The target is a DUF4440 domain-containing protein from Mycobacteriales. Its binding site spans the side of a helix, a largely hydrophobic patch of strands and the loops around them, and the binder is a 65-residue miniprotein with three helices.

Target sequence: MSPRMVLLVRLHQSEQHEREVAMPDHPGLIADVNHALGEAFARGDAAGVAAAYVHDAHLLPPDSPAVRGREAITRFWQAVIDSGAIGLALETTAIDVVGEIAREIGRGDLTVRKADGSTSTSRLKYVVFWTLTPDGWRYETDIWNADGEGQA

Starting binder: DDDDEYAIFAAIIFLGLLAMKNGKMTKEEAMEWMEEKFEELKKKNGGKDVSMEDFEKYMKRVLGR

Folding the sequences together gives this model.
Amino acid sequence: MSPRMVLLVRLHQSEQHEREVAMPDHPGLIADVNHALGEAFARGDAAGVAAAYVHDAHLLPPDSPAVRGREAITRFWQAVIDSGAIGLALETTAIDVVGEIAREIGRGDLTVRKADGSTSTSRLKYVVFWTLTPDGWRYETDIWNADGEGQA
Amino acid sequence: DDDDEYAIFAAIIFLGLLAMKNGKMTKEEAMEWMEEKFEELKKKNGGKDVSMEDFEKYMKRVLGR
């Protein structure tokens, strides 16, 4: 059996095993990544937040320069946390999965602690393009802005 | 990389604009807050490529209309 045939057999067996154990719930797996991101954020763990992104991801904050790559994305979220942000809750409102790419539309609630010790929460709307990696779903492109005066 | 140098810039602009849009800060308060935070975080970060002058110019353009 050639090395190529051994590899093809291993790949096929892996796919069969996944299907037999559990049907992939890609939207649920994506939601799990978003939940883990929110938990890392609540801990003040900017590296944990950035772990949701691929190494060469694009972060596109509103009215600001693009932030590229996981290292710079870590510094972005660290600066957000260092400036008083204490929570980020994400809610998917639409998701389309096509092969190993997904497009997610959602809402985020960012909670910030003010200098006087009180907190405030602001609503964001976002689009994330995901890519499926060997380690699971990861952010590839992330763009958002304030969910302004308009109501959903 | 060069994108690292803009990460703090982007974070501060994002937070300042969000505070304005939610009525938590006036424009003047947001500008003062962003300038103070940029200086504080850039100093902590050791960066030098985006000056306070460049930040203020961009901030005023974004906020001024």

None of these binders was made or tested in a lab; all structures and effects on binding are predictions.

At the start, the binder's first helix lays Ala7, Ala10 and Ala11 against target Phe76, while its Phe14 and Leu18 reach the strands. The second helix meets target Arg75, Ala79, Asp82 and Ser83, and the third meets the target loop at Asp63.

What happens with Phe14Tyr + Lys44Glu, in the first and second helices? The pair is predicted to be very harmful, leaving no reliable bound structure. Phe14 sits among target Pro62, Phe76, Val80, Leu110, Leu124 and Trp144, and Lys44 forms a salt bridge with target Asp82. Burying a hydroxyl could be costly, as could facing one acid with another.

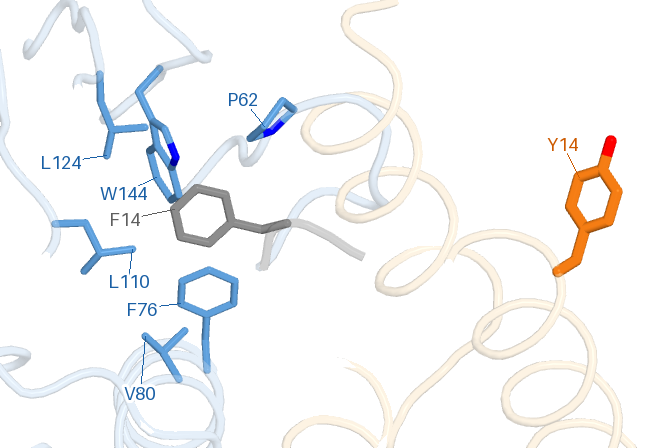
Phe14Tyr laid onto the earlier pose near target Phe76, Leu124 and Trp144, with the old side chain gray, the new one orange and target residues blue. These views use one predicted model apiece and draw its polar contacts as dashes; the description keeps to bonds found in a majority of the models.

How does Phe9Leu, in the first helix, fare? It is computed to be strongly unfavorable, and the binder can no longer be placed with confidence. Phe9 rests on target Pro65. Aromatic rings stack well on proline, which may matter here, though so modest a contact hardly explains so large a loss.

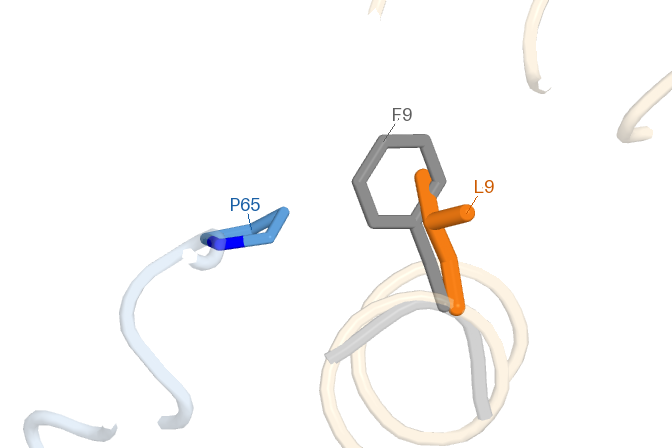
Phe9Leu beside target Pro65.

What about two tyrosines on the second helix, Lys37Tyr + Asn45Tyr? Together they are predicted to be very harmful. Lys37 only grazes target Ser83, and Asn45 hydrogen-bonds to target Arg75. The mutant has no dependable pose, and by itself it cannot tell us which ring is responsible.

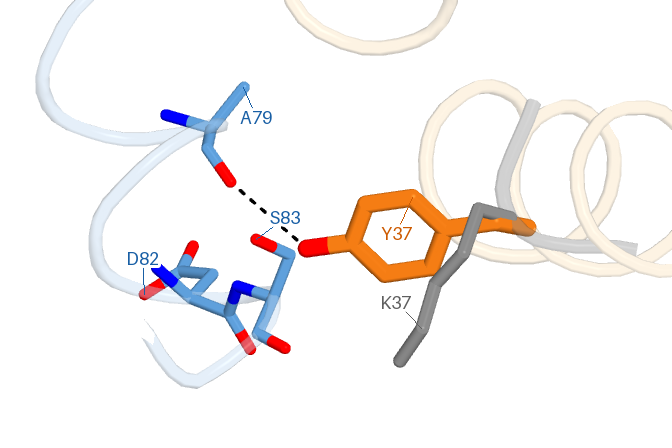
Lys37Tyr with target Ala79, Asp82 and Ser83.

What does Ala10Val do in the first helix? This swap is computed to be highly unfavorable, and the binding mode becomes uncertain. Ala10 lies against target Phe76, probably with too little room for a branched side chain. Valine also suits a helix less well than alanine does.

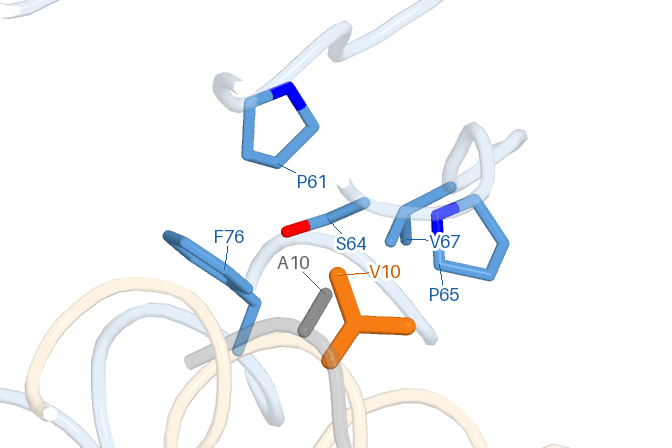
Ala10Val among target Pro61, Ser64, Pro65, Val67 and Phe76.

And Asn45Tyr on its own? It is predicted to be very helpful, and this mutant becomes the best design so far. In place of the hydrogen bond to target Arg75, Tyr45 leans on target Gln78 and hydrogen-bonds to Asp82. A ring with a polar tip seems well suited to this polar edge of the target helix. Binder Lys37 and Leu41 also gain contact with target Ser83 and Asp82, respectively, while binder Tyr6 and Lys24 lose theirs with target Pro65 and Ser120. In hindsight, Lys37Tyr is the likely liability in the double tyrosine mutant. All further mutants carry Tyr45.

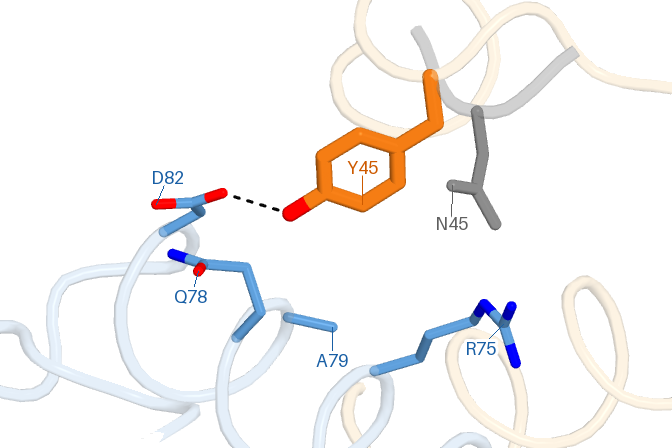
Asn45Tyr with target Arg75, Gln78, Ala79 and Asp82.

What comes of lengthening the amide at the end of the first helix, Asn22Gln? The change is computed to be unfavorable. Asn22 only brushes the target, whereas Gln22 rests on target Ser122 and hydrogen-bonds to the backbone of Gly148. Binder Tyr6 and Lys24 regain their contacts, but Ile8 leaves target Ala79 and Leu41 leaves target Asp82. A local gain may be paid for elsewhere.

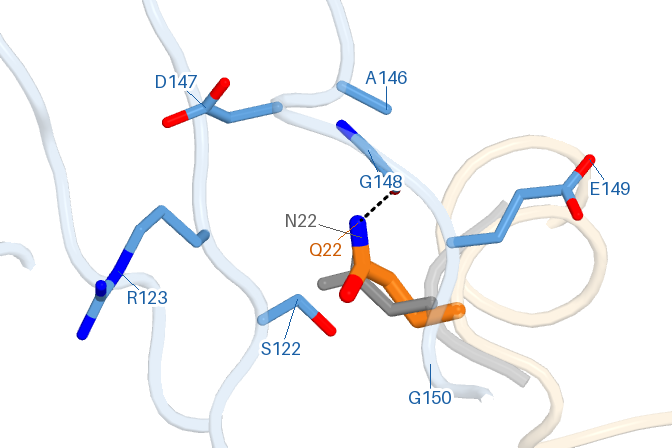
Asn22Gln near target Ser122, Gly148 and Glu149.

How does that swap do with a partner in the same helix, as Leu17Gln + Asn22Gln? The combination is predicted to be harmful relative to the best design so far. Gln22 makes the same contacts as before, and Gln17 lies against target Asp63 as leucine did. New hydrogen bonds link binder Ala10 to target Ser64 and binder Lys24 to target Thr121, but Leu41 again loses target Asp82. Extra hydrogen bonds do not guarantee a better design.

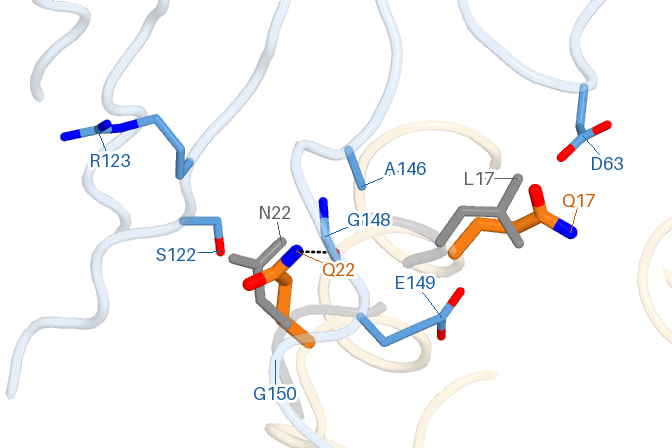
Leu17Gln + Asn22Gln with target Asp63, Ser122 and Gly148.

What would you expect of Asp4Pro + Ala11Phe, both in the first helix? They are computed to be strongly unfavorable, with no trustworthy complex. Asp4 forms a salt bridge with target Arg75, and Ala11 nestles against target Phe76, Ala79 and Val80. Proline removes the charge and phenylalanine probably overfills the space, so either could be to blame.

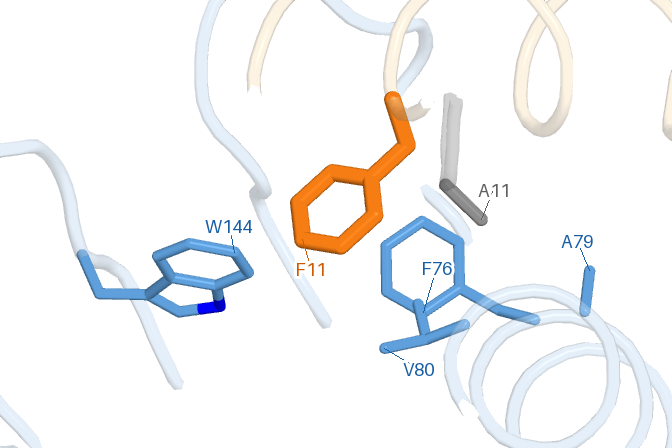
Ala11Phe with target Phe76, Ala79, Val80 and Trp144.

What if side chains in the first and third helices shrink, with Ala11Gly + Tyr58Met? This is predicted to be harmful. Gly11 keeps only faint contact with target Phe76 and Val80. Tyr58 rested on target Ser64, while Met58 scarcely reaches target Pro65. Binder Phe14 and Leu17 pick up contacts with target Trp77 and Pro62, but the lost packing and glycine's flexibility may outweigh them.

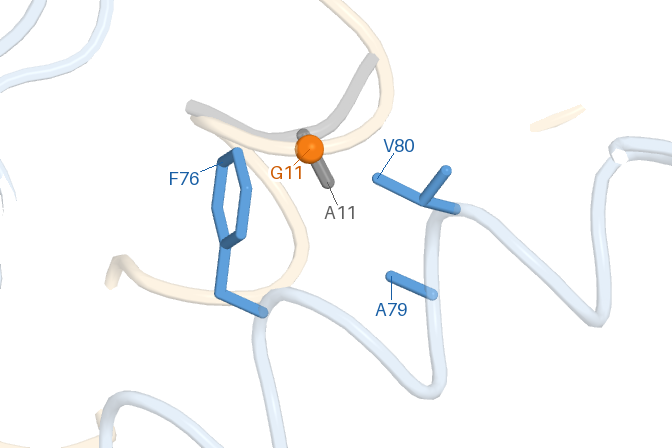
Ala11Gly facing target Phe76, Ala79 and Val80.

Farther along the first helix, how does Leu18Phe + Lys21Ile turn out? The mutant is computed to be very unfavorable. Leu18 touches target Ser122, Leu124 and Ala146; the ring gives up Ser122 and adds Pro62, Trp144 and Asn145. Ile21 touches target Ala146 as lysine did. Meanwhile binder Phe14 loses target Leu124, suggesting that the new ring crowds its neighbor, although the loss of lysine's charge could also matter.

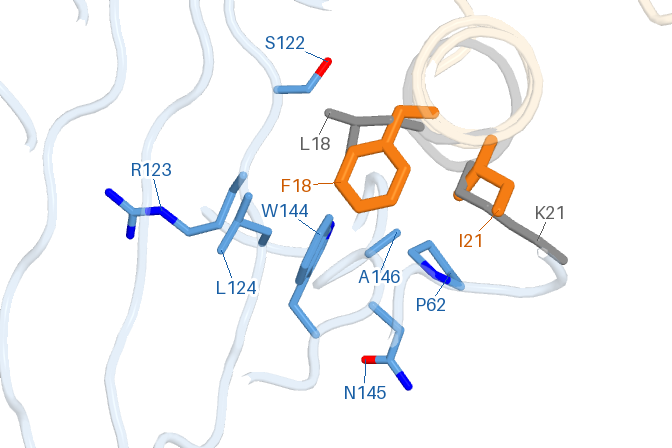
Leu18Phe + Lys21Ile with target Pro62, Leu124, Trp144 and Ala146.

What of Gly23Asn + Lys44His, in the loop after the first helix and in the second helix? These swaps are predicted to be harmful. Gly23 had no lasting contact, and Asn23 merely skims target Glu149. His44, shorter than lysine and mostly uncharged, loses the salt bridge to target Asp82. That is a plausible cause, but replacing a loop glycine can also strain the backbone.

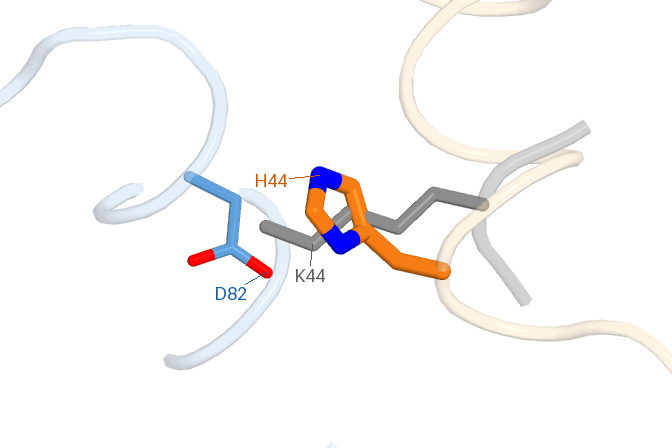
Lys44His beside target Asp82.

How do two small hydroxyl side chains, Ala11Thr + Lys21Ser, suit the first helix? They are computed to be highly unfavorable, and no convincing pose emerges. Threonine brings a polar branch into alanine's snug spot by target Phe76, Ala79 and Val80, while serine may be too short to replace lysine at target Ala146. Every swap at position 11 has come with another, so its preference for alanine remains an inference.

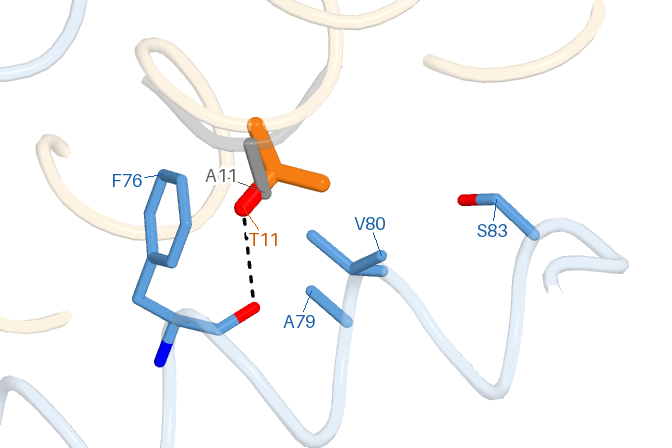
Ala11Thr with target Phe76, Ala79, Val80 and Ser83.

Where does Asn22Ala + Lys37Arg, in the first and second helices, lead? It is predicted to be harmful. Ala22 gives up asparagine's light touch on the target. Arg37 keeps lysine's contact with target Ser83 and adds hydrogen bonds to it and to the backbone of Asp82. Binder Ile8 and Leu41, however, lose contacts with the same target helix, which may offset the gain.

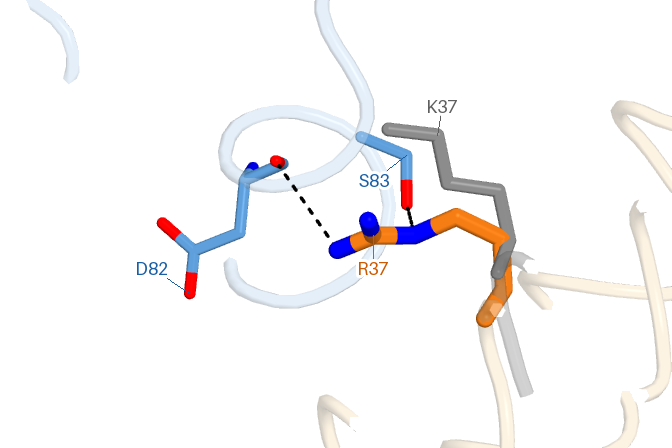
Lys37Arg next to target Asp82 and Ser83.

What does Asp4Phe do at the start of the first helix? The swap is computed to be strongly unfavorable. Phe4 still lies against target Arg75 but cannot form the salt bridge, and binder Ile8 and Leu41 lose target Ala79 and Asp82. The negative charge appears to be worth more here than a larger surface.

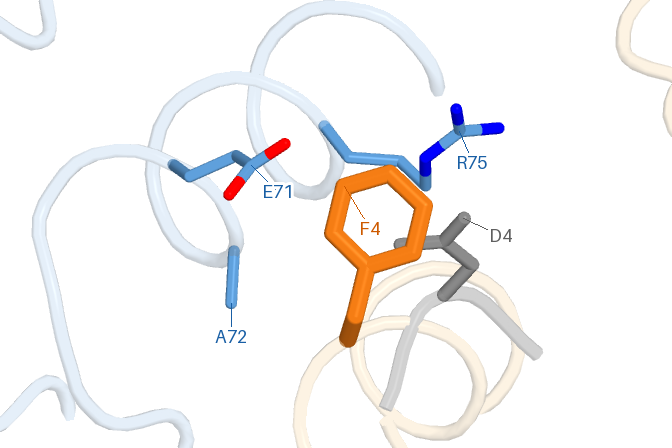
Asp4Phe with target Glu71, Ala72 and Arg75.

How about Asn22Gln + Val62Ala, near the ends of the first and third helices? The pair is predicted to be helpful, and both swaps join Tyr45 in the best design so far. Gln22 again reaches target Ser122 and the Gly148 backbone, and Ala62 touches target Asp63 as valine did. Binder Lys21 now forms a salt bridge with that aspartate, and Lys24 hydrogen-bonds to target Ser120 and the Thr121 backbone, though Ile8 loses target Ala79. Since Asn22Gln alone is unfavorable, Val62Ala makes the difference in this setting, perhaps by letting the binder settle around the target loop.

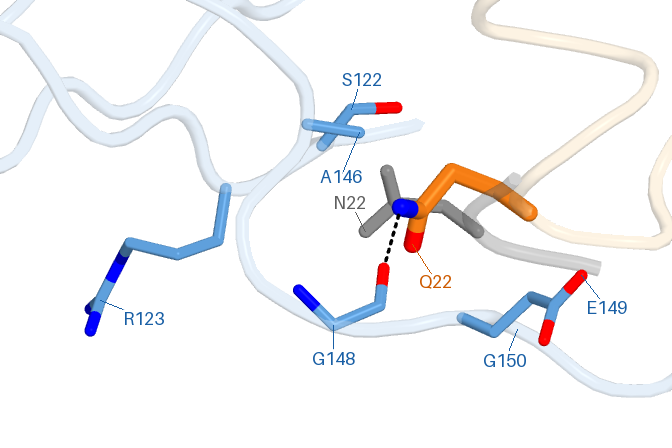
Asn22Gln with target Ser122, Ala146, Gly148 and Gly150.

What follows from Gln22Ser + Lys24Tyr, where the first helix runs into a loop? The change is predicted to be harmless but no improvement, so it is not kept. Ser22 hydrogen-bonds to target Ser122 instead of the Gly148 backbone. Tyr24 trades lysine's hydrogen bonds to the target strand for packing against target Lys114 and Ser120. Binder Ile8 regains target Ala79, Leu18 exchanges target Ala146 for Leu110, and Lys21 loses its salt bridge. The gains and losses seem to cancel.

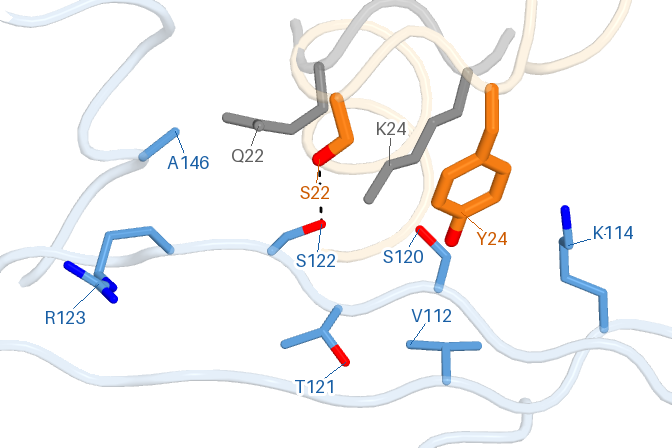
Gln22Ser + Lys24Tyr with target Lys114, Ser120, Thr121 and Ser122.

The best design overall is Asn22Gln + Asn45Tyr + Val62Ala, computed to be far more favorable than the start and with a confidently predicted interface.

Final binder: DDDDEYAIFAAIIFLGLLAMKQGKMTKEEAMEWMEEKFEELKKKYGGKDVSMEDFEKYMKRALGR

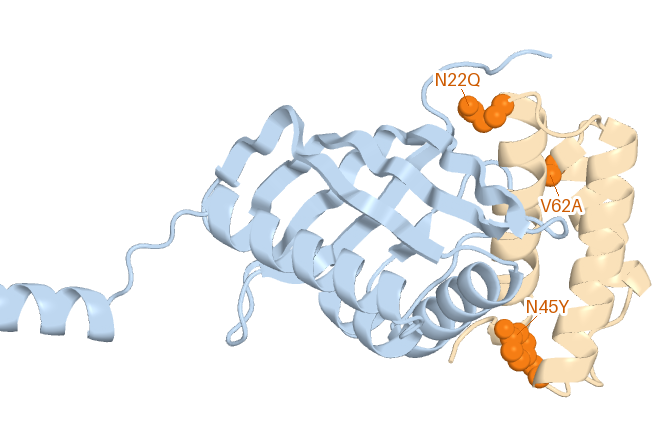
The final complex, with the target pale blue, the binder pale orange and the side chains from Asn22Gln + Asn45Tyr + Val62Ala as orange spheres.

For this target, the predictions favor a first helix that presents small side chains to the target helix and larger hydrophobic ones to the strands. That means alanines at binder positions 7, 10 and 11 around target Phe76, with Phe14 and Leu18 on the patch around target Leu124. At the rim, they favor an acid at binder position 4 for target Arg75, and Lys44 and especially Tyr45 for target Asp82. Near target Asp63 they favor binder Lys21 and a small Ala62, at least alongside Gln22, while positions 22 and 24 accept more than one pairing.

The single swaps to avoid are Asp4Phe, Phe9Leu, Ala10Val and Asn22Gln on its own. Less certainly, because the evidence comes from paired swaps, the predictions also argue against replacing Ala11 or Lys44, adding a hydroxyl at position 14, or placing an aromatic ring at position 18 or 37.